# Minibinder mutations against a Pseudomonas tetratricopeptide repeat protein

The target was a tetratricopeptide repeat protein from Pseudomonas.

Target sequence: MSESDFRDIKRQLIRYLSSGLDEKAVDYFKERSHSLSESTFAECLGDICFYQRDFAQAIKHYEVATQLAPGQVIARYLFLAGVSNERASNYVEAFKYYQAAIEAEPSFVDTYLELGAMLVKVGDLEGALQCYEDAIEIEPADLASHESLASILAELRRRTPEKYADKYSASKATVEKMRRSGKSTPSNRHAAW

Starting binder: MDKMFKFLKVFLELFPEFLEEVEEVLEEAEEDDESPEDVNFDIQRPLVRFIRKLQRKVRKLKK

A model of the two together, with the target as the first chain:
């Protein structure tokens, strides 16, 4: 199996999982699993567990995948490693994992949001601002990203009003517009374990 | 060589703020009689801020 073929299988699997079509995702995986290497099979099991919010099992399957193919890069595993290190207050290590996760999957919005939240904890509000702006660029309808952006801009505006007042006003208006319309993308935040 | 010079200039731009923040952490640790482990965790905050700012500026130099 080529890397291109695996990426297509994984993309379709994730499409089913992210749409809440768990039964279709499992059936699709079973139909294709015979063409997967042991490592890519384990990675897909990890993805299924991840979207089912079973992060402990997701990590176990991802670890099996990386043991079978050392040097394999799994963005969702790197993301979970970042969260784990952040919870242990290992902020430098968490930062490294979040950056590696972004490099592996630039469109995975959850990484930008978790990195942004960690940057607030370490007092880097400008870094957090950039993370939330990146998240919005990827998923413009995500209300949580806009709310986080407005919250950070409120603080930055208090510190440096000449620089942030216009951005803050715009972000606040956007949040109010989104709340009135009721048209927002559901958050996929994974705060478990 | 030219990239190294530009990197060092960016490093020297950012380092005084980082040093000041680390000194604040160490002064508080001394006043509060913090364990070496607690000091290590407290140092990580300014270190993450420094690393991120440095990486951002270095990325701009490559373009």
């Amino acid at each position: 199996m080529s890397e291109s073929d695996f990426r297509d299988i994984k993309r379709q699997l994730i499409r089913y999982l992210s749409s809440g079509l768990d039964e279709k995702a499992v059936d699709y995986f079973k139909e294709r699993s015979h063409s997967l290497s042991e490592s890519t099979f384990a990675e897909c099991l990890g993805d299924i567990c991840f979207y089912q919010r079973d992060f402990a099992q997701a990590i176990k399957h991802y670890e099996v995948a990386t043991q079978l193919a050392p040097g394999q890069v799994i963005a969702r595993y790197l993301f979970l490693a970042g969260v784990s290190n952040e919870r242990a207050s290992n902020y430098v290590e968490a930062f490294k994992y979040y950056q590696a996760a972004i490099e592996a999957e630039p469109s995975f919005v959850d990484t930008y949001l978790e990195l942004g939240a960690m940057l607030v904890k370490v007092g880097d509000l400008e870094g957090a601002l950039q993370c939330y702006e990146d998240a919005i660029e990827i998923e413009p309808a995500d209300l949580a990203s806009h709310e986080s952006l407005a919250s950070i801009l409120a603080e930055l505006r208090r510190r440096t009003p000449e620089k942030y007042a216009d951005k803050y006003s715009a972000s606040k208006a956007t949040v109010e517009k989104m709340r009135r319309s009721g048209k927002s993308t559901p958050s996929n935040r994974h705060a478990a374990w | 060589m030219d990239k190294m010079f530009k990197f060092l200039k960016v490093f020297l731009e950012l380092f005084p703020e980082f040093l000041e923040e680390v000194e604040e952490v160490l002064e508080e640790a001394e006043e509060d009689d913090e364990s070496p482990e607690d000091v290590n965790f407290d140092i990580q905050r300014p270190l993450v801020r420094f690393i991120r700012k440095l990486q951002r500026k270095v990325r701009k130099l490559k373009k």

All structures and binding outcomes here are predictions from modelled interfaces, not measurements.

1. Q44M, R45K and R49M, made in the starting binder, ranked far lower. All sat on the binder's second helix. Q44 had hydrogen-bonded to the backbone of target Y91 and V92, R45 had lain against Y91 and V122, and R49 had hydrogen-bonded to the V122 backbone. Methionine side chains cannot donate hydrogen bonds, which may explain why the variant could not be placed reliably, though no single mutation could be blamed.

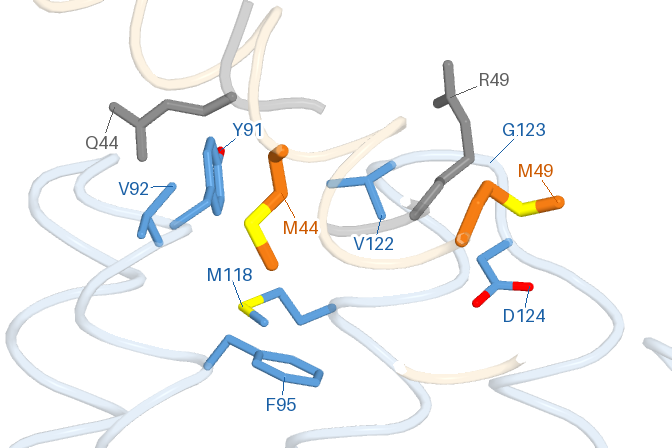
Q44M and R49M near target Y91, V92 and V122 to D124, with old side chains gray, new ones orange and target residues blue. The close-ups each come from a single predicted structure, whose polar contacts are dashed; the text goes by what most predictions agree on, which may be fewer bonds.

2. Q44Y, R45Y and R49I were predicted to be very harmful. Again the model found no convincing binding mode. Rigid rings had replaced flexible side chains beside target Y91, and isoleucine had no polar tip to offer the V122 backbone. Either crowding or lost hydrogen bonds could have been responsible.

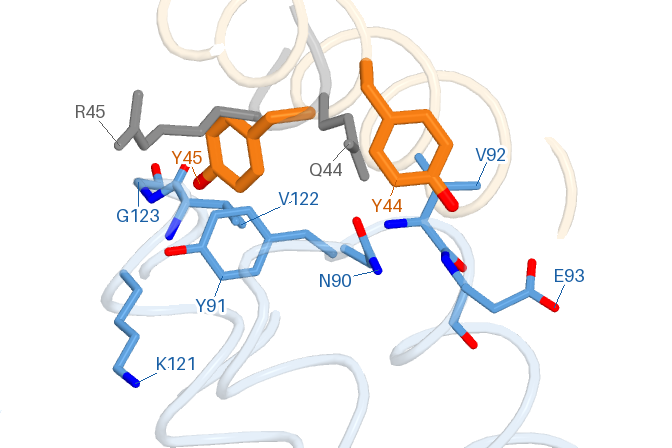
Q44Y and R45Y near target N90, Y91, V92 and V122, with the variant laid onto the earlier design's pose.

3. R49Q alone made the binder less likely to bind, by the model. Arginine had lain along target V122 and the loop residues G123 and D124. Glutamine stayed against D124 but hydrogen-bonded to the backbone of G123 instead of V122. Binder F41 gained contact with Y91, while R45 lost Y91 and V48 lost V122. The shorter, neutral side chain seemed to seat the helix less well.

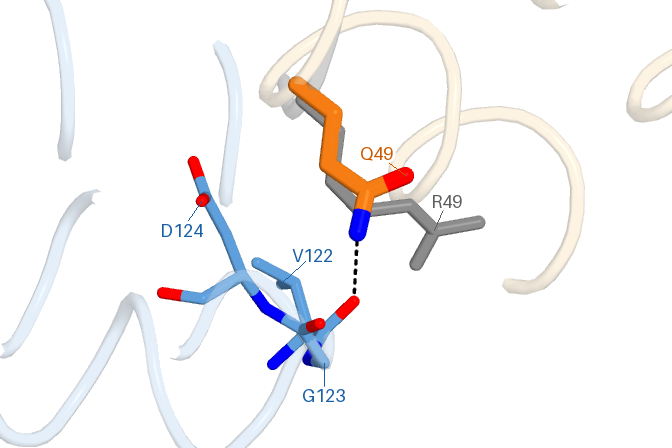
R49Q beside target V122, G123 and D124.

4. Q44H, R45M and R49T ranked far below the baseline. No trustworthy complex emerged. Histidine and threonine can both form hydrogen bonds, but a ring at 44 and a short side chain at 49 probably could not reach the target backbone as glutamine and arginine had.

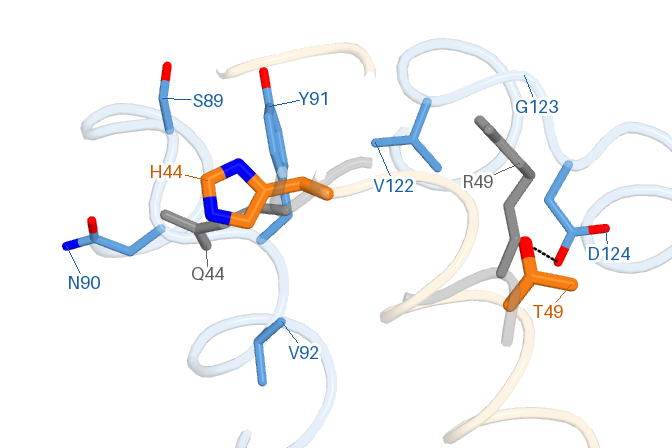
Q44H and R49T near target S89 to V92 and V122 to D124.

5. With R49L, the binder was much less likely to bind, by the model. This mutation alone left the binding mode uncertain. Leucine removed both the hydrogen-bond donor for target V122 and the positive charge near D124. It fared worse than glutamine, suggesting that this spot favored a long, polar side chain.

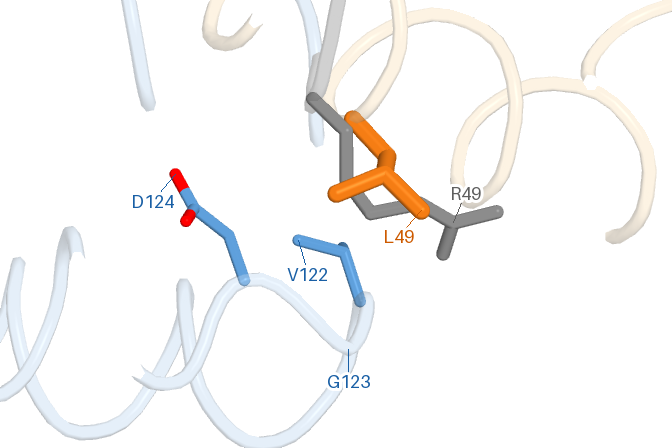
R49L beside target V122, G123 and D124.

6. D32K, R45K and I51M were predicted to be helpful, and the variant became the baseline. Position 32, on the binder's first helix, had no lasting target contact before or after. K45 kept arginine's contacts with target Y91 and V122. I51 had rested only on F95, whereas the longer, flexible methionine also reached V92 and K96. Binder Q55 settled against Q99, and R49 lost contact with G123. The broader coverage by M51 was a plausible source of the gain, but it was not tested alone.

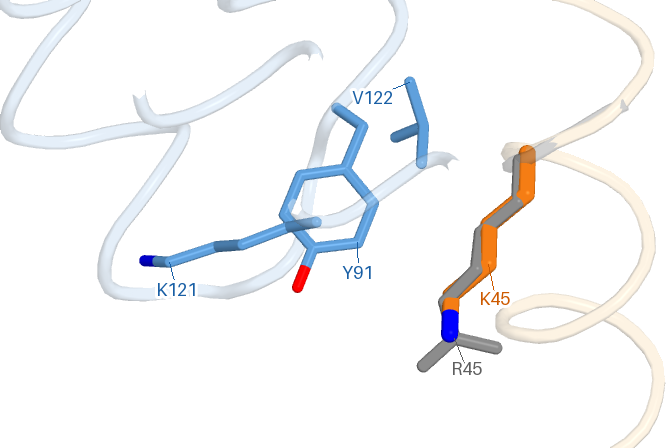
R45K beside target Y91, K121 and V122.

7. F41Y, R49Q and R59Y were predicted to be harmless, ranking about level with the baseline, which was kept. Y41 touched target S89 and Y91 as phenylalanine had. Q49 lost V122 and its hydrogen bond, keeping only D124, and binder K45 lost Y91. R59 had merely grazed Q99, and tyrosine made no stable contact. Meanwhile, binder R56 met Q130 and formed a salt bridge with D134, which may have offset the cost of R49Q seen earlier.

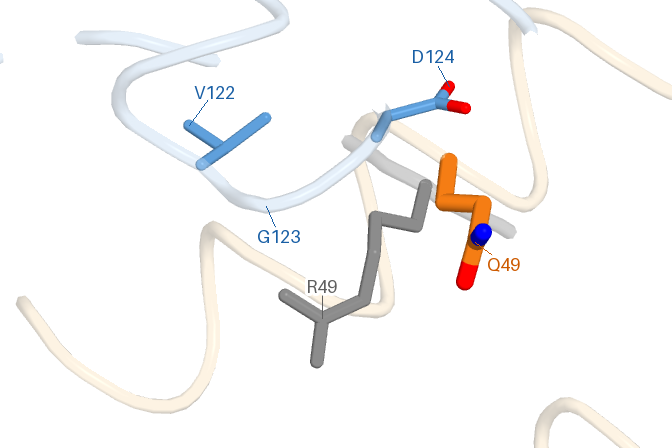
R49Q next to target V122, G123 and D124.

8. The combination of Q44E, L47F and R59A ranked lower. In the baseline, Q44 hydrogen-bonded to the backbone of target S89 as well as Y91 and V92. Glutamate lost the S89 bond, plausibly because a carboxylate lacks the amide's donor group. F47 was larger than leucine yet still touched only V92. A59 gave up a faint contact with Q99, and binder Q55 no longer lay snugly against that residue.

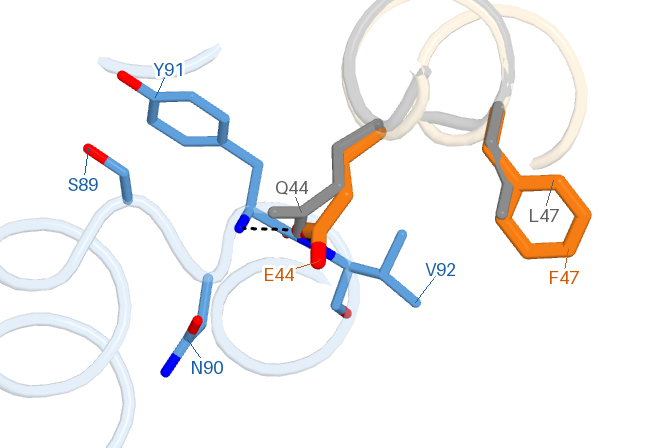
Q44E and L47F beside target S89, N90, Y91 and V92.

9. L47K was predicted to be highly harmful. Leucine had made a nonpolar contact with target V92, and with lysine the model could not settle on a complex. Pressing a charged side chain against valine probably cost hydration without providing a partner for the charge.

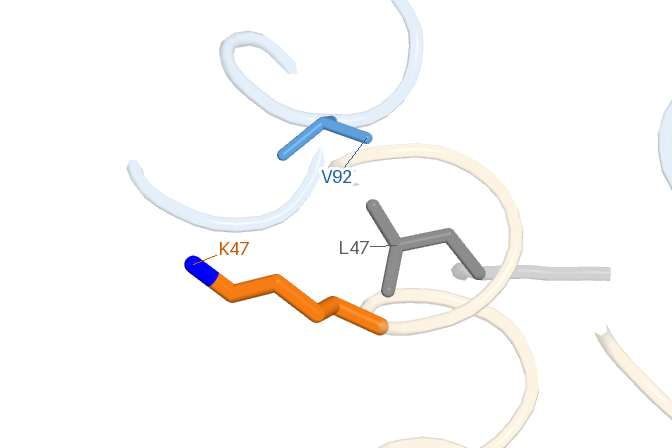
L47K beside target V92, with the variant laid onto the earlier design's pose.

10. F41Y, M51Y and R59D left the binder less likely to bind, by the model. Y41 kept its neighbors and added a hydrogen bond to target Y91, but Y51 touched only F95, giving up methionine's contacts with V92 and K96. D59 made no lasting contact, and binder Q55 lost Q99, hydrogen bond included. A stiff ring may have fitted position 51 poorly, although the new negative charge at 59 could also have contributed.

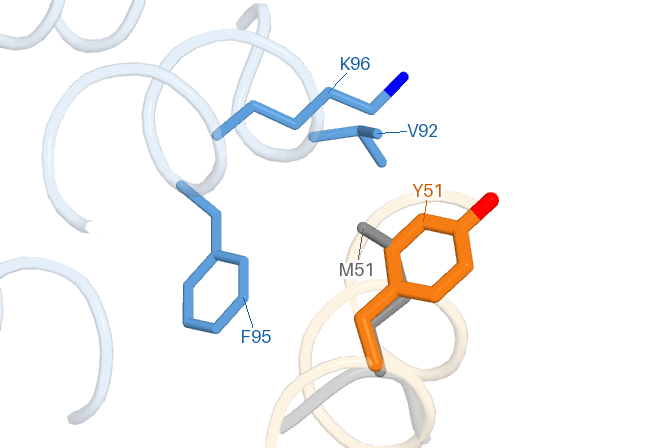
M51Y beside target V92, F95 and K96.

11. K45W with R49I ranked much lower. Tryptophan kept lysine's contacts with target Y91 and V122 and added K121. Isoleucine touched only D124, losing V122 and the backbone hydrogen bond. Given the result for R49L, a nonpolar residue at 49 was the likelier cause, and the extra surface covered by tryptophan did not rescue it.

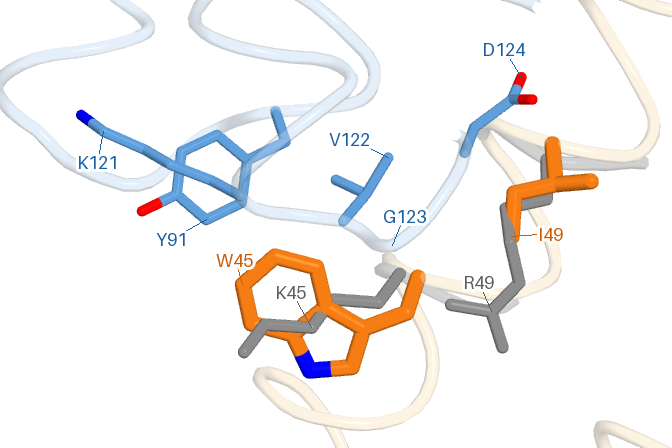
K45W and R49I near target Y91 and K121 to D124.

12. Q44N was predicted to be harmful. Asparagine still touched target Y91 and V92, but lost N90 and the backbone hydrogen bonds to S89, Y91 and V92. Elsewhere, binder R49 regained G123 and Q55 loosened against Q99. Asparagine carries the same amide as glutamine on a chain one carbon shorter, so reach appeared to matter as much as chemistry.

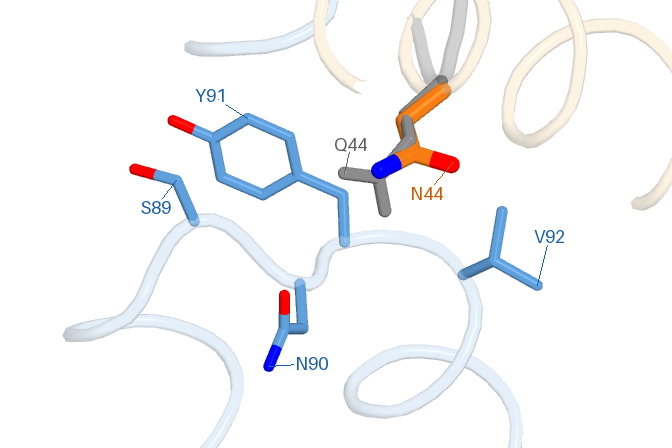
Q44N beside target S89, N90, Y91 and V92.

13. Q55N and R56Y made the binder more likely to bind, by the model, and both were carried forward. Q55 had hydrogen-bonded to target Q99, whereas asparagine only brushed F95 and Q99. R56 had grazed Q130, and tyrosine found no stable partner. Binder K45 also lost contact with Y91. These contacts did not explain the gain, but they suggested that the Q99 hydrogen bond was dispensable.

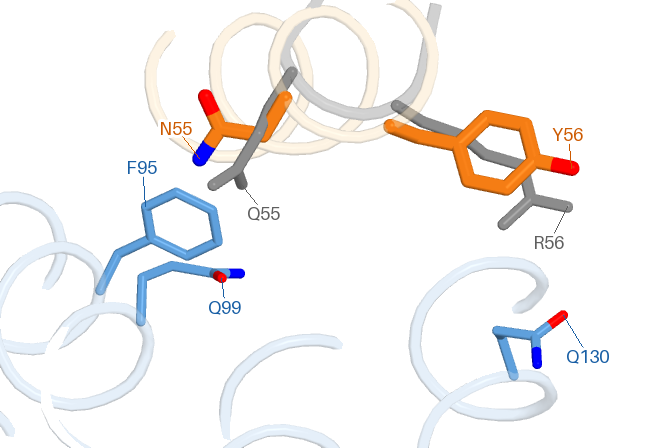
Q55N and R56Y near target F95, Q99 and Q130.

14. F41I ranked higher and joined the baseline. Phenylalanine had touched target S89 and Y91, while isoleucine touched only the loop residue S89. A smaller side chain may have sat more comfortably at this end of the interface, but the contacts themselves gave no clear reason.

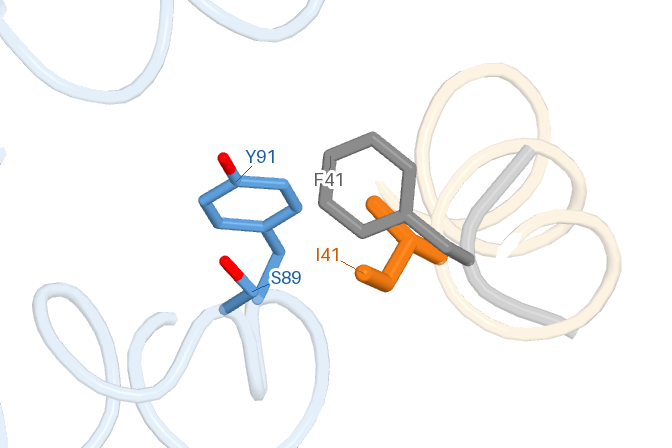
F41I beside target S89 and Y91.

15. With Q44A, R52M and R59A, the design ranked far lower. The model gave no dependable binding mode. Alanine at 44 could not make glutamine's hydrogen bonds to the target backbone. R52 had stretched across F95, L119 and G127 and formed a salt bridge with D124, which methionine could not replace. Both losses probably mattered more than the faint contact of R59 with Q99, though their shares could not be separated.

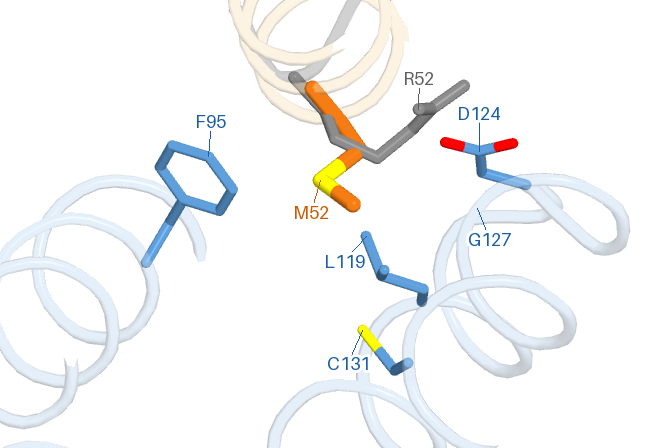
R52M among target F95, L119, D124, G127 and C131.

The best design came from trial 14 and carried D32K, F41I, R45K, I51M, Q55N and R56Y. It ranked far above the starting binder, and its interface was predicted with confidence.

Final binder: MDKMFKFLKVFLELFPEFLEEVEEVLEEAEEKDESPEDVNIDIQKPLVRFMRKLNYKVRKLKK

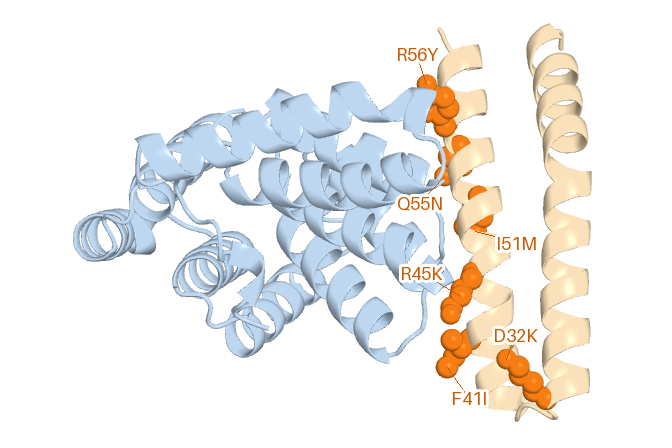
The final complex, with the target pale blue, the binder pale orange and side chains that differ from the start as orange spheres.

For this target, the predictions favored a helix with a nonpolar center and long polar side chains on either side. Binder L47, V48 and M51 covered the patch formed by target Y91, V92, F95 and V122, with K45 also against Y91 and V122. Glutamine was favored at 44, where it reached the backbone of S89, Y91 and V92. Arginine was favored at 49 for the V122 backbone, and R52 supplied the salt bridge to D124, although it was never changed alone. Isoleucine was preferred to phenylalanine at 41.

The predictions argued against shortening Q44, putting lysine at 47 or making 49 nonpolar, and less firmly against a ring at 51 or losing the charge at 52. Adding contacts was not in itself a reliable route to better predicted binding.